Antibody Fv design against a DUF6429 domain-containing protein from the Terrabacteria group

Target sequence: MEWDTDKIDEMALAVMFFSMFDEKLFDDTYYARMWKGLSWAITDRMHEKGWIADPRSKNKSVVVSEEGRKLAEELAVKYFARK

Starting heavy (HC) and light (LC) chains, each numbered sequentially: VH: EVQLQQSGAELVKPGASVKLSCTASGFPNDDPQTHWVKQRPEQGLEWIGRIDPLFGMIKYDPKFQGKATITADTSSNTAYLQLSSLTSEDTAVYYCARGPDLGYWGQGTTLTVSS VL: DIVLTQSQKFMSTSVGDRVSVTCKASQNVRSYLAWYQQKPGQSPKALIYSATKRFSGVPDRFTGSGSGTDFTLTISNVQSEDLAEYFCQQNLKFPYTFGGGTKLEIK

The two are predicted to dock like this:
């Protein structure tokens, strides 16, 4: 069975939108973070796509890029918003 | 005190290259995004691109692809904008700005391209 | 590219008045819109991010509103130091783009 890894990564990002949290950097600047809890295969691909920082760090969470946060929100609305 | 200090004014000849710098001080150890913006009186503000050291990613407006090269040296908190094959169209004030919402701006660097 | 249109290029007002600067996006930018002030001879200064949130140190008389495609920067109780050009900017999609600017003159 060959899986559509792009769809897997999109669905994972969409779900993670709801558990992302903000970290204050300075003044009015915040980065989103997500907890590490998905397989390395998924998080490595998310990193290659530019959605998250390198998941192979010591931290229990990883920074989500602006592009990753924006896409996560878009996908969450697309799949989970009641209309 | 948070500050972005840009390199001094440049007068260069057409066809040359130039490298402008933007040094940050007073920011936390986190390494926020640095953006470059071009301003000409009749064309307003144009976003050139952004470097994000946390992700090792660089994005450019397609109009500046091949013209502009953005780099950073995180050890010195300095971002650079290199402009190649200069023409009179590159004469402008160039700003660096930091953060995803461009919350902090440098003082600007005037580049004049003249034969 | 997402085009931001500031339909009024010039506005004139008096100290103490209330003035509104508009910005219309060619595509839905959700709330990813910022406002900047540029006084003559100076670099831009950030006023508003995320359509409605003021940066630290920005006076309460500056208010951002709107979402989607229609956005407004409102300046209440205009002061003489508010003489500047005002730009909107979207940061939803690359390339990020700016509005053409609105120059505010104080009588």
């Amino acid at each position: 069975m060959e899986w559509d890894t792009d769809k897997i990564d999109e669905m994972a990002l969409a779900v993670m939108f709801f558990s992302m949290f903000d970290e204050k950097l300075f003044d009015d600047t915040y980065y989103a973070r997500m907890w590490k809890g998905l397989s390395w295969a998924i998080t490595d691909r998310m990193h290659e796509k530019g959605w998250i920082a390198d998941p192979r760090s010591k931290n229990k969470s990883v920074v989500v890029s602006e592009e990753g946060r924006k896409l996560a929100e878009e996908l969450a609305v697309k799949y989970f918003a009641r209309k | 005190e948070v500050q972005l200090q840009q390199s001094g004014a440049e007068l260069v000849k057409p066809g040359a290259s130039v490298k402008l710098s933007c040094t940050a001080s007073g920011f936390p150890n986190d390494d926020p995004q640095t953006h470059w913006v071009k301003q000409r009186p009749e064309q307003g503000l144009e976003w050139i691109g952004r470097i994000d050291p946390l992700f090792g990613m660089i994005k450019y407006d397609p109009k500046f692809q091949g013209k502009a090269t953005i780099t950073a040296d995180t050890s010195s908190n300095t971002a650079y904008l290199q402009l190649s094959s200069l023409t009179s169209e590159d004469t402008a004030v160039y700003y660096c700005a930091r953060g995803p919402d461009l919350g902090y701006w440098g003082q600007g660097t005037t580049l004049t391209v003249s034969s | 590219d997402i085009v931001l249109t500031q339909s009024q290029k010039f506005m004139s007002t008096s100290v103490g008045d209330r003035v509104s600067v508009t910005c219309k996006a060619s595509q839905n930018v959700r709330s990813y819109l910022a406002w900047y002030q540029q006084k003559p001879g100076q670099s831009p200064k950030a006023l508003i991010y995320s359509a409605t949130k003021r940066f630290s140190g920005v006076p309460d008389r500056f208010t951002g509103s709107g979402s989607g495609t229609d956005f407004t920067l409102t300046i209440s109780n205009v002061q003489s130091e508010d003489l500047a050009e005002y730009f909107c900017q979207q940061n939803l999609k690359f390339p990020y783009t700016f509005g053409g600017g609105t120059k505010l003159e104080i009588k």

All structures and binding effects described here are computed predictions, and none has been measured.

1. What happens when HC Pro28→Glu in CDR-H1 joins HC Asp52→Met and HC Met57→Ile in CDR-H2? The result is a large predicted loss. Originally, HC Pro28 rests on target Leu25 and Phe26, HC Met57 grazes target Gly50, and HC Asp52 has no stable partner. The variant cannot be placed reliably, so its contacts are unknown. Charged glutamate may suit that hydrophobic patch poorly, but any of the three could be responsible. The starting design remains the running best.

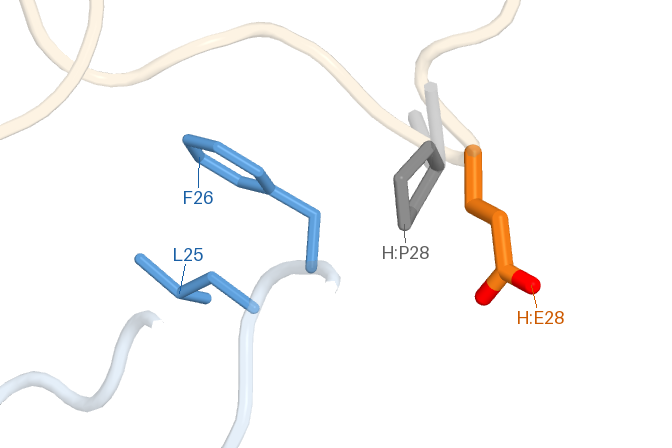
HC Pro28→Glu near target Leu25 and Phe26, with the old side chain gray, the new one orange and target residues blue. Dashes in these pictures mark polar contacts in a single prediction; the discussion ignores those that don't recur across predictions.

2. How does HC Asp52→Ile fare with LC Tyr32→Gln in CDR-L1 and LC Asn91→Asp in CDR-L3? The set comes out behind in the prediction and is dropped. Beforehand, LC Tyr32 lies against target Lys70 and hydrogen-bonds to target Glu73, while the LC Asn91 backbone bonds to Lys70. No dependable pose emerges afterward. Losing the aromatic ring could matter, as could adding an acid near an acidic helix.

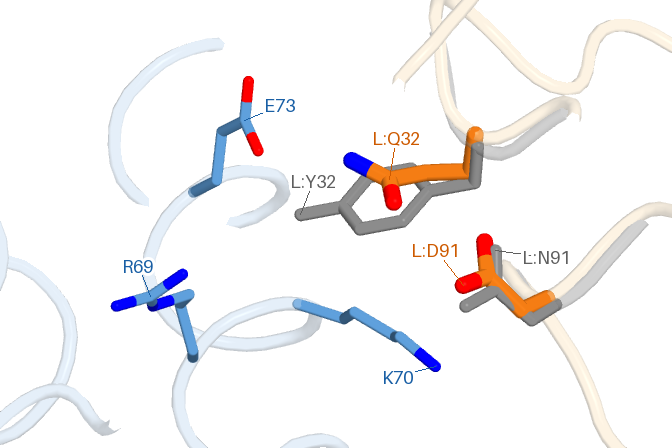
LC Tyr32→Gln and LC Asn91→Asp, overlaid on the earlier pose, with target Arg69, Lys70 and Glu73.

3. What does HC Asp31→Gly do in CDR-H1? The prediction is essentially unchanged, and the running best stands. Both residues only brush target Tyr31, so the side chain appears to contribute little. Elsewhere, HC Gln33 gains a hydrogen bond to target Glu66, while LC Arg30 loses its packing and salt bridge with target Glu73.

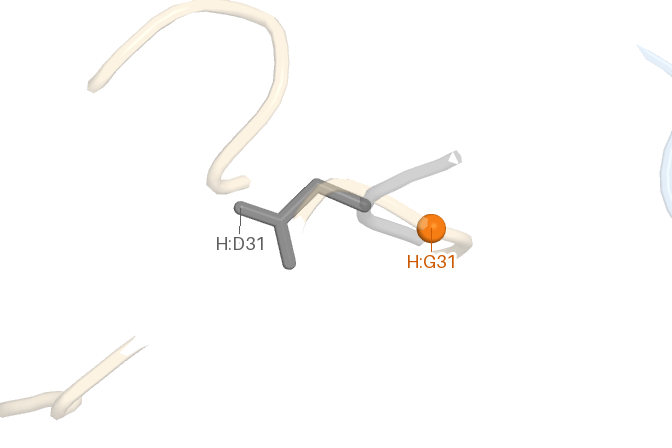
HC Asp31→Gly, with no target residue close enough to draw.

4. What follows from pairing HC Phe55→Leu in CDR-H2 with LC Tyr96→Phe in CDR-L3? A large predicted loss rules the pair out. HC Phe55 normally covers target Ile52, Ala53, Val63 and Ser65, and LC Tyr96 hydrogen-bonds to target Lys70. Leucine offers less surface for that mostly nonpolar patch, and phenylalanine lacks tyrosine's hydroxyl. Either may be costly, but the variant's position is too uncertain to trace contacts.

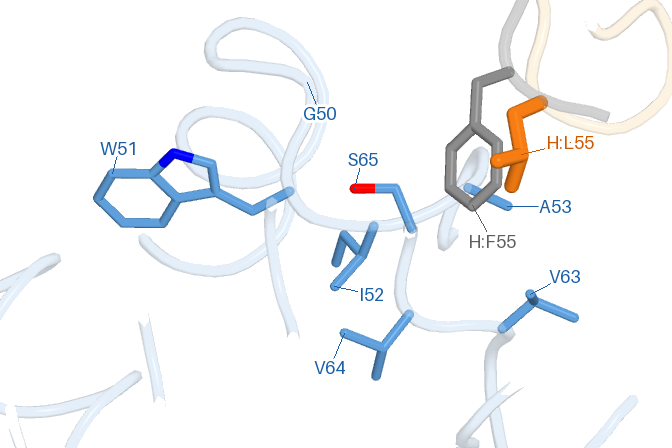
HC Phe55→Leu beside target Gly50, Trp51, Ile52, Ala53, Val63, Val64 and Ser65.

5. How does the design respond to HC Pro100→Asn in CDR-H3? It comes out level in the prediction, so the substitution is not kept. Asparagine retains proline's packing on target Glu66 and adds a hydrogen bond to it. That bond may merely repay the cost of taking the polar groups out of water.

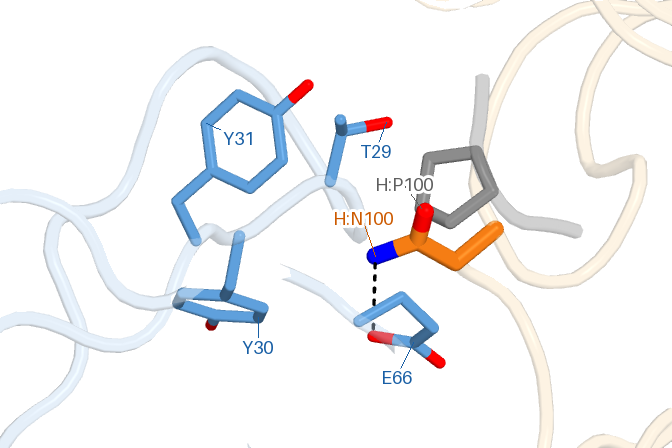
HC Pro100→Asn with target Thr29, Tyr30, Tyr31 and Glu66.

6. What is the effect of HC Arg50→Phe in CDR-H2, LC Tyr32→Ile, and LC Arg54→Asn in CDR-L2? This variant falls far behind in the prediction and is discarded. Its pose is unresolved, but phenylalanine cannot reproduce the salt bridge from HC Arg50 to target Glu67, nor isoleucine the hydrogen bond from LC Tyr32 to target Glu73. These seem likelier causes than the change at LC Arg54, which only skims target Asp28.

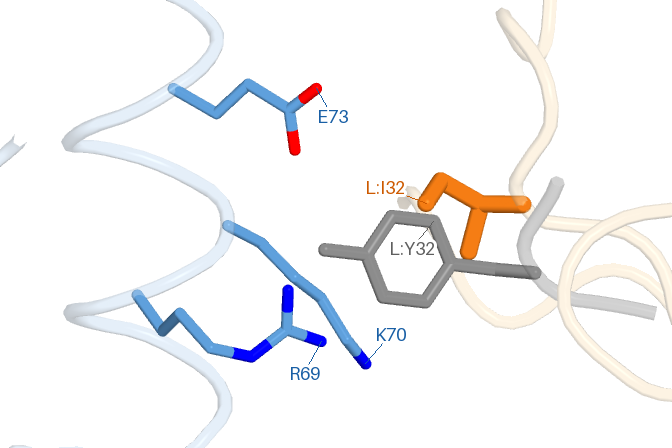
LC Tyr32→Ile with target Arg69, Lys70 and Glu73.

7. Where does HC Gln33→Leu in CDR-H1 leave the design? There is no appreciable predicted change, and the starting design stays. Glutamine lightly touches target Tyr31 and Glu66, and leucine only Tyr31. LC Arg30 also stops packing on target Glu73. With so little contact, HC position 33 seems to accept either a polar or a nonpolar side chain.

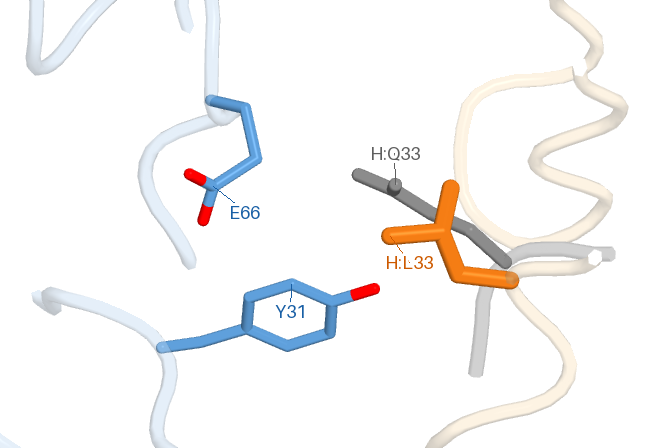
HC Gln33→Leu near target Tyr31 and Glu66.

8. What happens when HC Asp31→Gly and HC Pro100→Asn are combined with LC Arg30→Leu in CDR-L1? They bring a predicted gain and become the running best. LC Leu30 gives up arginine's salt bridge to target Glu73 and hydrogen bond to the target Lys70 backbone, and lies against target Glu73 and Glu74. HC Asn100 still packs on target Glu66 but now bonds to the backbones of target Asp28 and Tyr30, while HC Gly31 has no steady contact. HC Gln33 gains a bond to Glu66, and LC Tyr32 bonds to target Arg69 and packs on Glu73.

Unlike proline, asparagine has a backbone NH to donate, and leucine can cover the nonpolar stems of glutamates. Both HC substitutions are neutral alone, so the benefit may come from the leucine or from the combination.

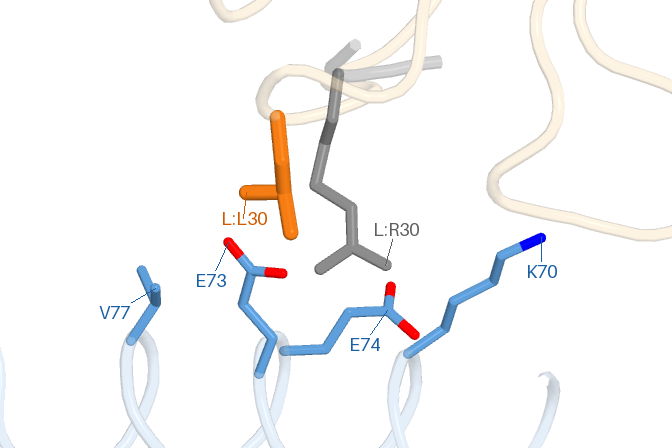
LC Arg30→Leu beside target Lys70, Glu73, Glu74 and Val77.

9. How do HC Asn100→Tyr and LC Leu92→Lys in CDR-L3 compare with the running best? The pair gives a predicted loss and is set aside. HC Tyr100 packs on target Tyr31 and Glu66 but loses asparagine's bonds to the target backbone. LC Lys92 trades packing on target Glu74 for a salt bridge, while LC Lys93 loses its own bridge to Glu74 and LC Leu30 loses contact with it. The bridge thus only changes hands, and new contacts elsewhere, including LC Tyr96 to Glu66, apparently do not compensate.

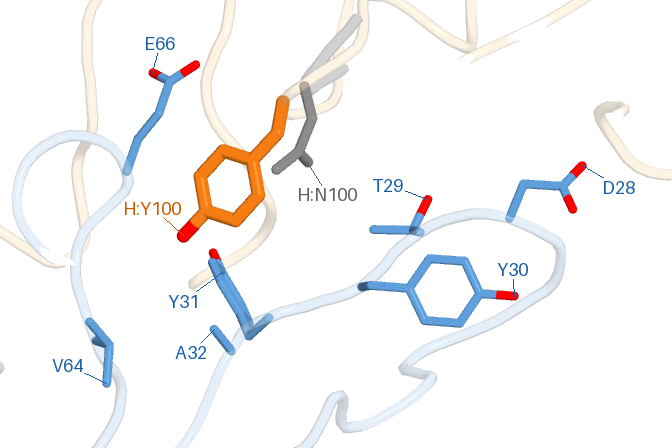
HC Asn100→Tyr with target Asp28, Thr29, Tyr30, Tyr31, Ala32, Val64 and Glu66.

10. What comes of HC Leu54→Asn in CDR-H2, HC Asp101→Gly in CDR-H3, and LC Asn91→Thr? The trio comes out behind in the prediction, and none is kept. HC Asn54 still packs on target Tyr31 and adds a hydrogen bond, while LC Thr91 preserves the backbone bond to target Lys70. HC Gly101 loses a faint touch on target Tyr30, and HC Asn100 shifts its packing from target Glu66 to Thr29. These contacts do not clearly explain the result.

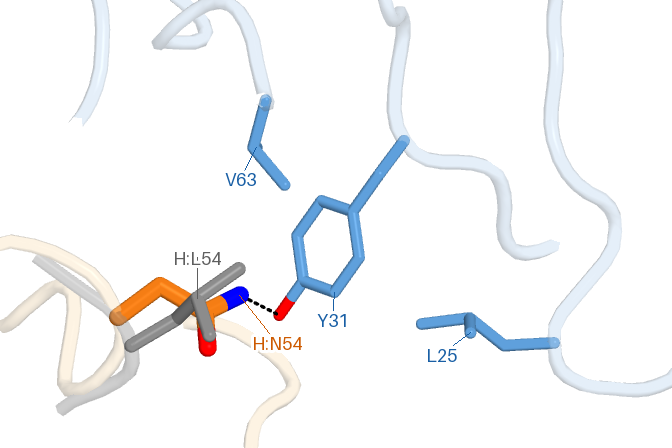
HC Leu54→Asn with target Leu25, Tyr31 and Val63.

11. What does HC Asp52→Lys do on its own? The outcome is a predicted loss, so aspartate stays. In the running best, it hydrogen-bonds to target Tyr31. Lysine instead forms a salt bridge with target Glu66, and HC Asn100 and LC Tyr96 each gain a contact. However, HC Leu54 comes off Tyr31, and HC Phe55 comes off target Ile52 and Ala53. The longer side chain probably unsettles CDR-H2, costing more in packing than the charge pair returns.

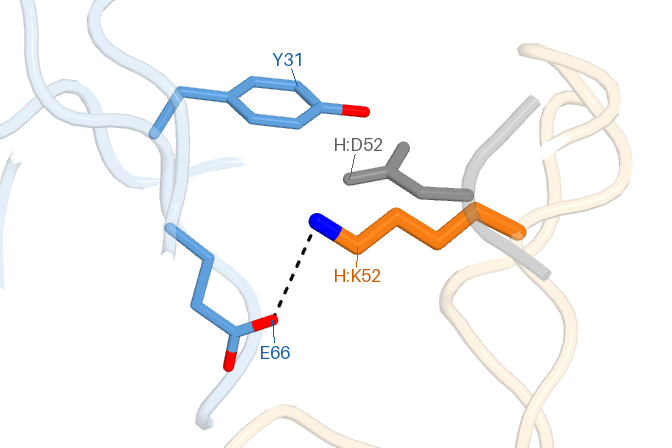
HC Asp52→Lys near target Tyr31 and Glu66.

12. How does HC Gln33→Leu fare alongside HC Asp101→Asn? Together they come out ahead in the prediction and become the running best. Where aspartate only grazes target Tyr30, HC Asn101 bonds to target Asp28 through both backbone and side chain. The backbones of HC Leu102 and Gly103 also bond to Asp28, and HC Asn100 moves its packing from target Glu66 to Tyr30. HC Leu33 gives up glutamine's bond to Glu66.

Replacing an acid with a neutral hydrogen-bond donor plausibly lets the loop close around Asp28. Leucine's neutral result in step 7 points toward the asparagine, though that substitution is never tested alone.

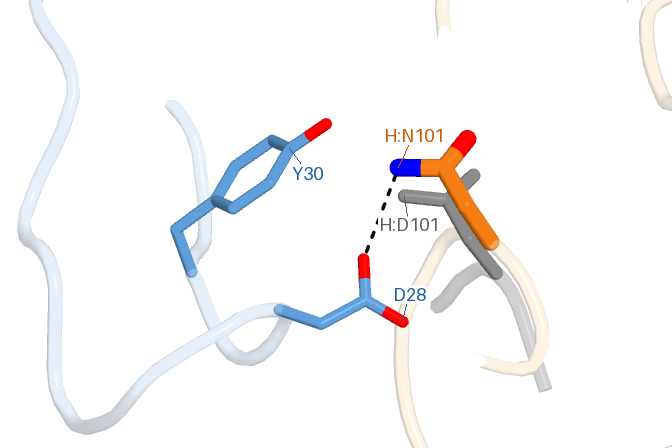
HC Asp101→Asn with target Asp28 and Tyr30.

13. What is the effect of HC Met57→His? It yields a predicted gain and is carried forward. Methionine makes only glancing contact with target Gly50 and Glu67, whereas histidine packs on Gly50 and hydrogen-bonds to Glu67. This lone substitution suggests that a flat, polar ring suits the gap between the target's loop and acidic helix.

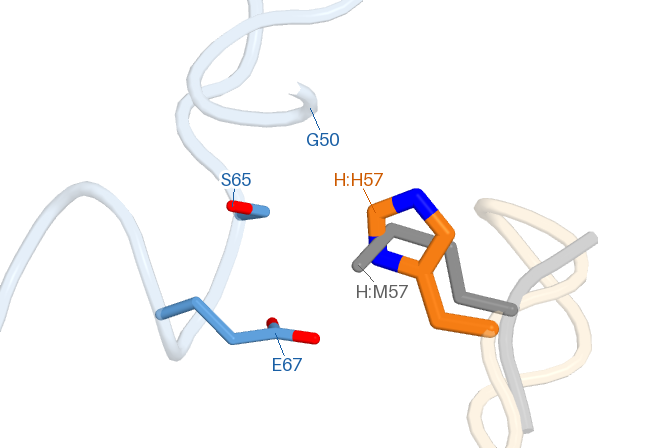
HC Met57→His with target Gly50, Ser65 and Glu67.

14. What happens with HC Asp30→Ala in CDR-H1 and HC Leu102→Phe in CDR-H3? The prediction stays about even, and neither is adopted. Neither residue at HC position 30 holds the target, and HC position 102 bonds to target Asp28 through its backbone, which phenylalanine can do equally well. HC Leu33 gains packing on target Glu66, while HC Lys59 and LC Phe94 lose their contacts with target Glu67.

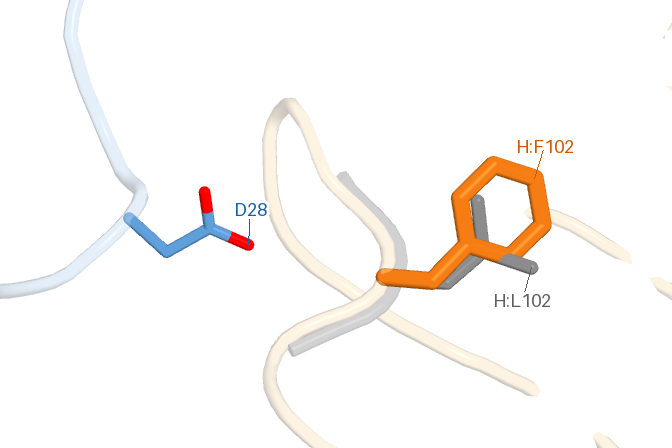
HC Leu102→Phe beside target Asp28.

15. How does HC Pro32→Gly in CDR-H1 fare with the reversion HC Leu33→Gln? The pair makes little predicted difference, leaving the running best in place. Proline and glycine both just brush target Thr29. HC Gln33 regains its bond to target Glu66 and HC Asn101 adds one to target Tyr30, but HC Lys59 loses its salt bridge to target Glu67. These changes may roughly cancel.

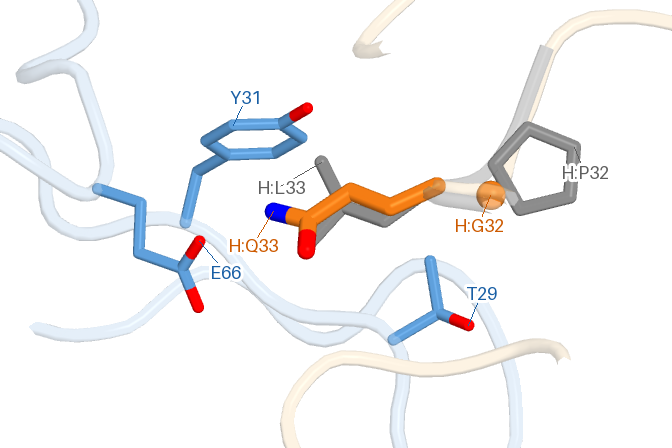
HC Leu33→Gln and HC Pro32→Gly with target Thr29, Tyr31 and Glu66.

The best design overall comes from step 13 and carries HC Asp31→Gly, Gln33→Leu, Met57→His, Pro100→Asn and Asp101→Asn, plus LC Arg30→Leu. It shows a large predicted gain over the start, with a confidently modelled interface.

Final sequences: VH: EVQLQQSGAELVKPGASVKLSCTASGFPNDGPLTHWVKQRPEQGLEWIGRIDPLFGHIKYDPKFQGKATITADTSSNTAYLQLSSLTSEDTAVYYCARGNNLGYWGQGTTLTVSS VL: DIVLTQSQKFMSTSVGDRVSVTCKASQNVLSYLAWYQQKPGQSPKALIYSATKRFSGVPDRFTGSGSGTDFTLTISNVQSEDLAEYFCQQNLKFPYTFGGGTKLEIK

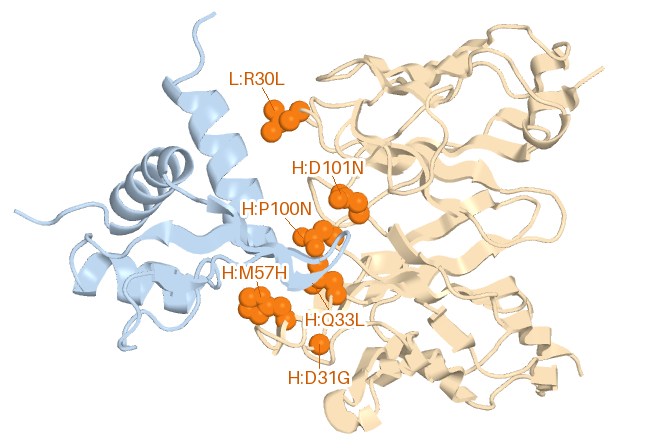
The final complex, with the target pale blue, the binder pale orange and side chains that differ from the start shown as orange spheres.

The predictions favor a binder that surrounds target Asp28 with hydrogen-bond donors, using the backbone of HC residues 100 to 103 and neutral asparagines at 100 and 101. They favor cationic or hydrogen-bonding partners for target Glu66 and Glu67, supplied by HC Arg50, His57 and Lys59 and LC Tyr96. Farther along that helix, LC Tyr32 bonds to target Arg69 and Glu73, LC Tyr96 and the LC Asn91 backbone hold target Lys70, and LC Lys93 pairs with target Glu74. Nonpolar LC Leu30 and Leu92 add packing there.

The hydrophobic patches appear to want rings and nonpolar side chains. HC Phe27, Pro28 and Tyr104 meet target Phe26, while HC Leu54 and Phe55 cover target Tyr31, with Phe55 extending over Ile52, Ala53 and Val63. Short HC Asp52 beside them is preferred to lysine, despite lying near target Glu67. HC positions 30 to 33 look tolerant.

The predictions argue against adding salt bridges at the expense of existing packing. They also caution against replacing HC Pro28, Arg50, Phe55 or Asn100, or LC Tyr32 or Tyr96, although that evidence comes only from combined substitutions.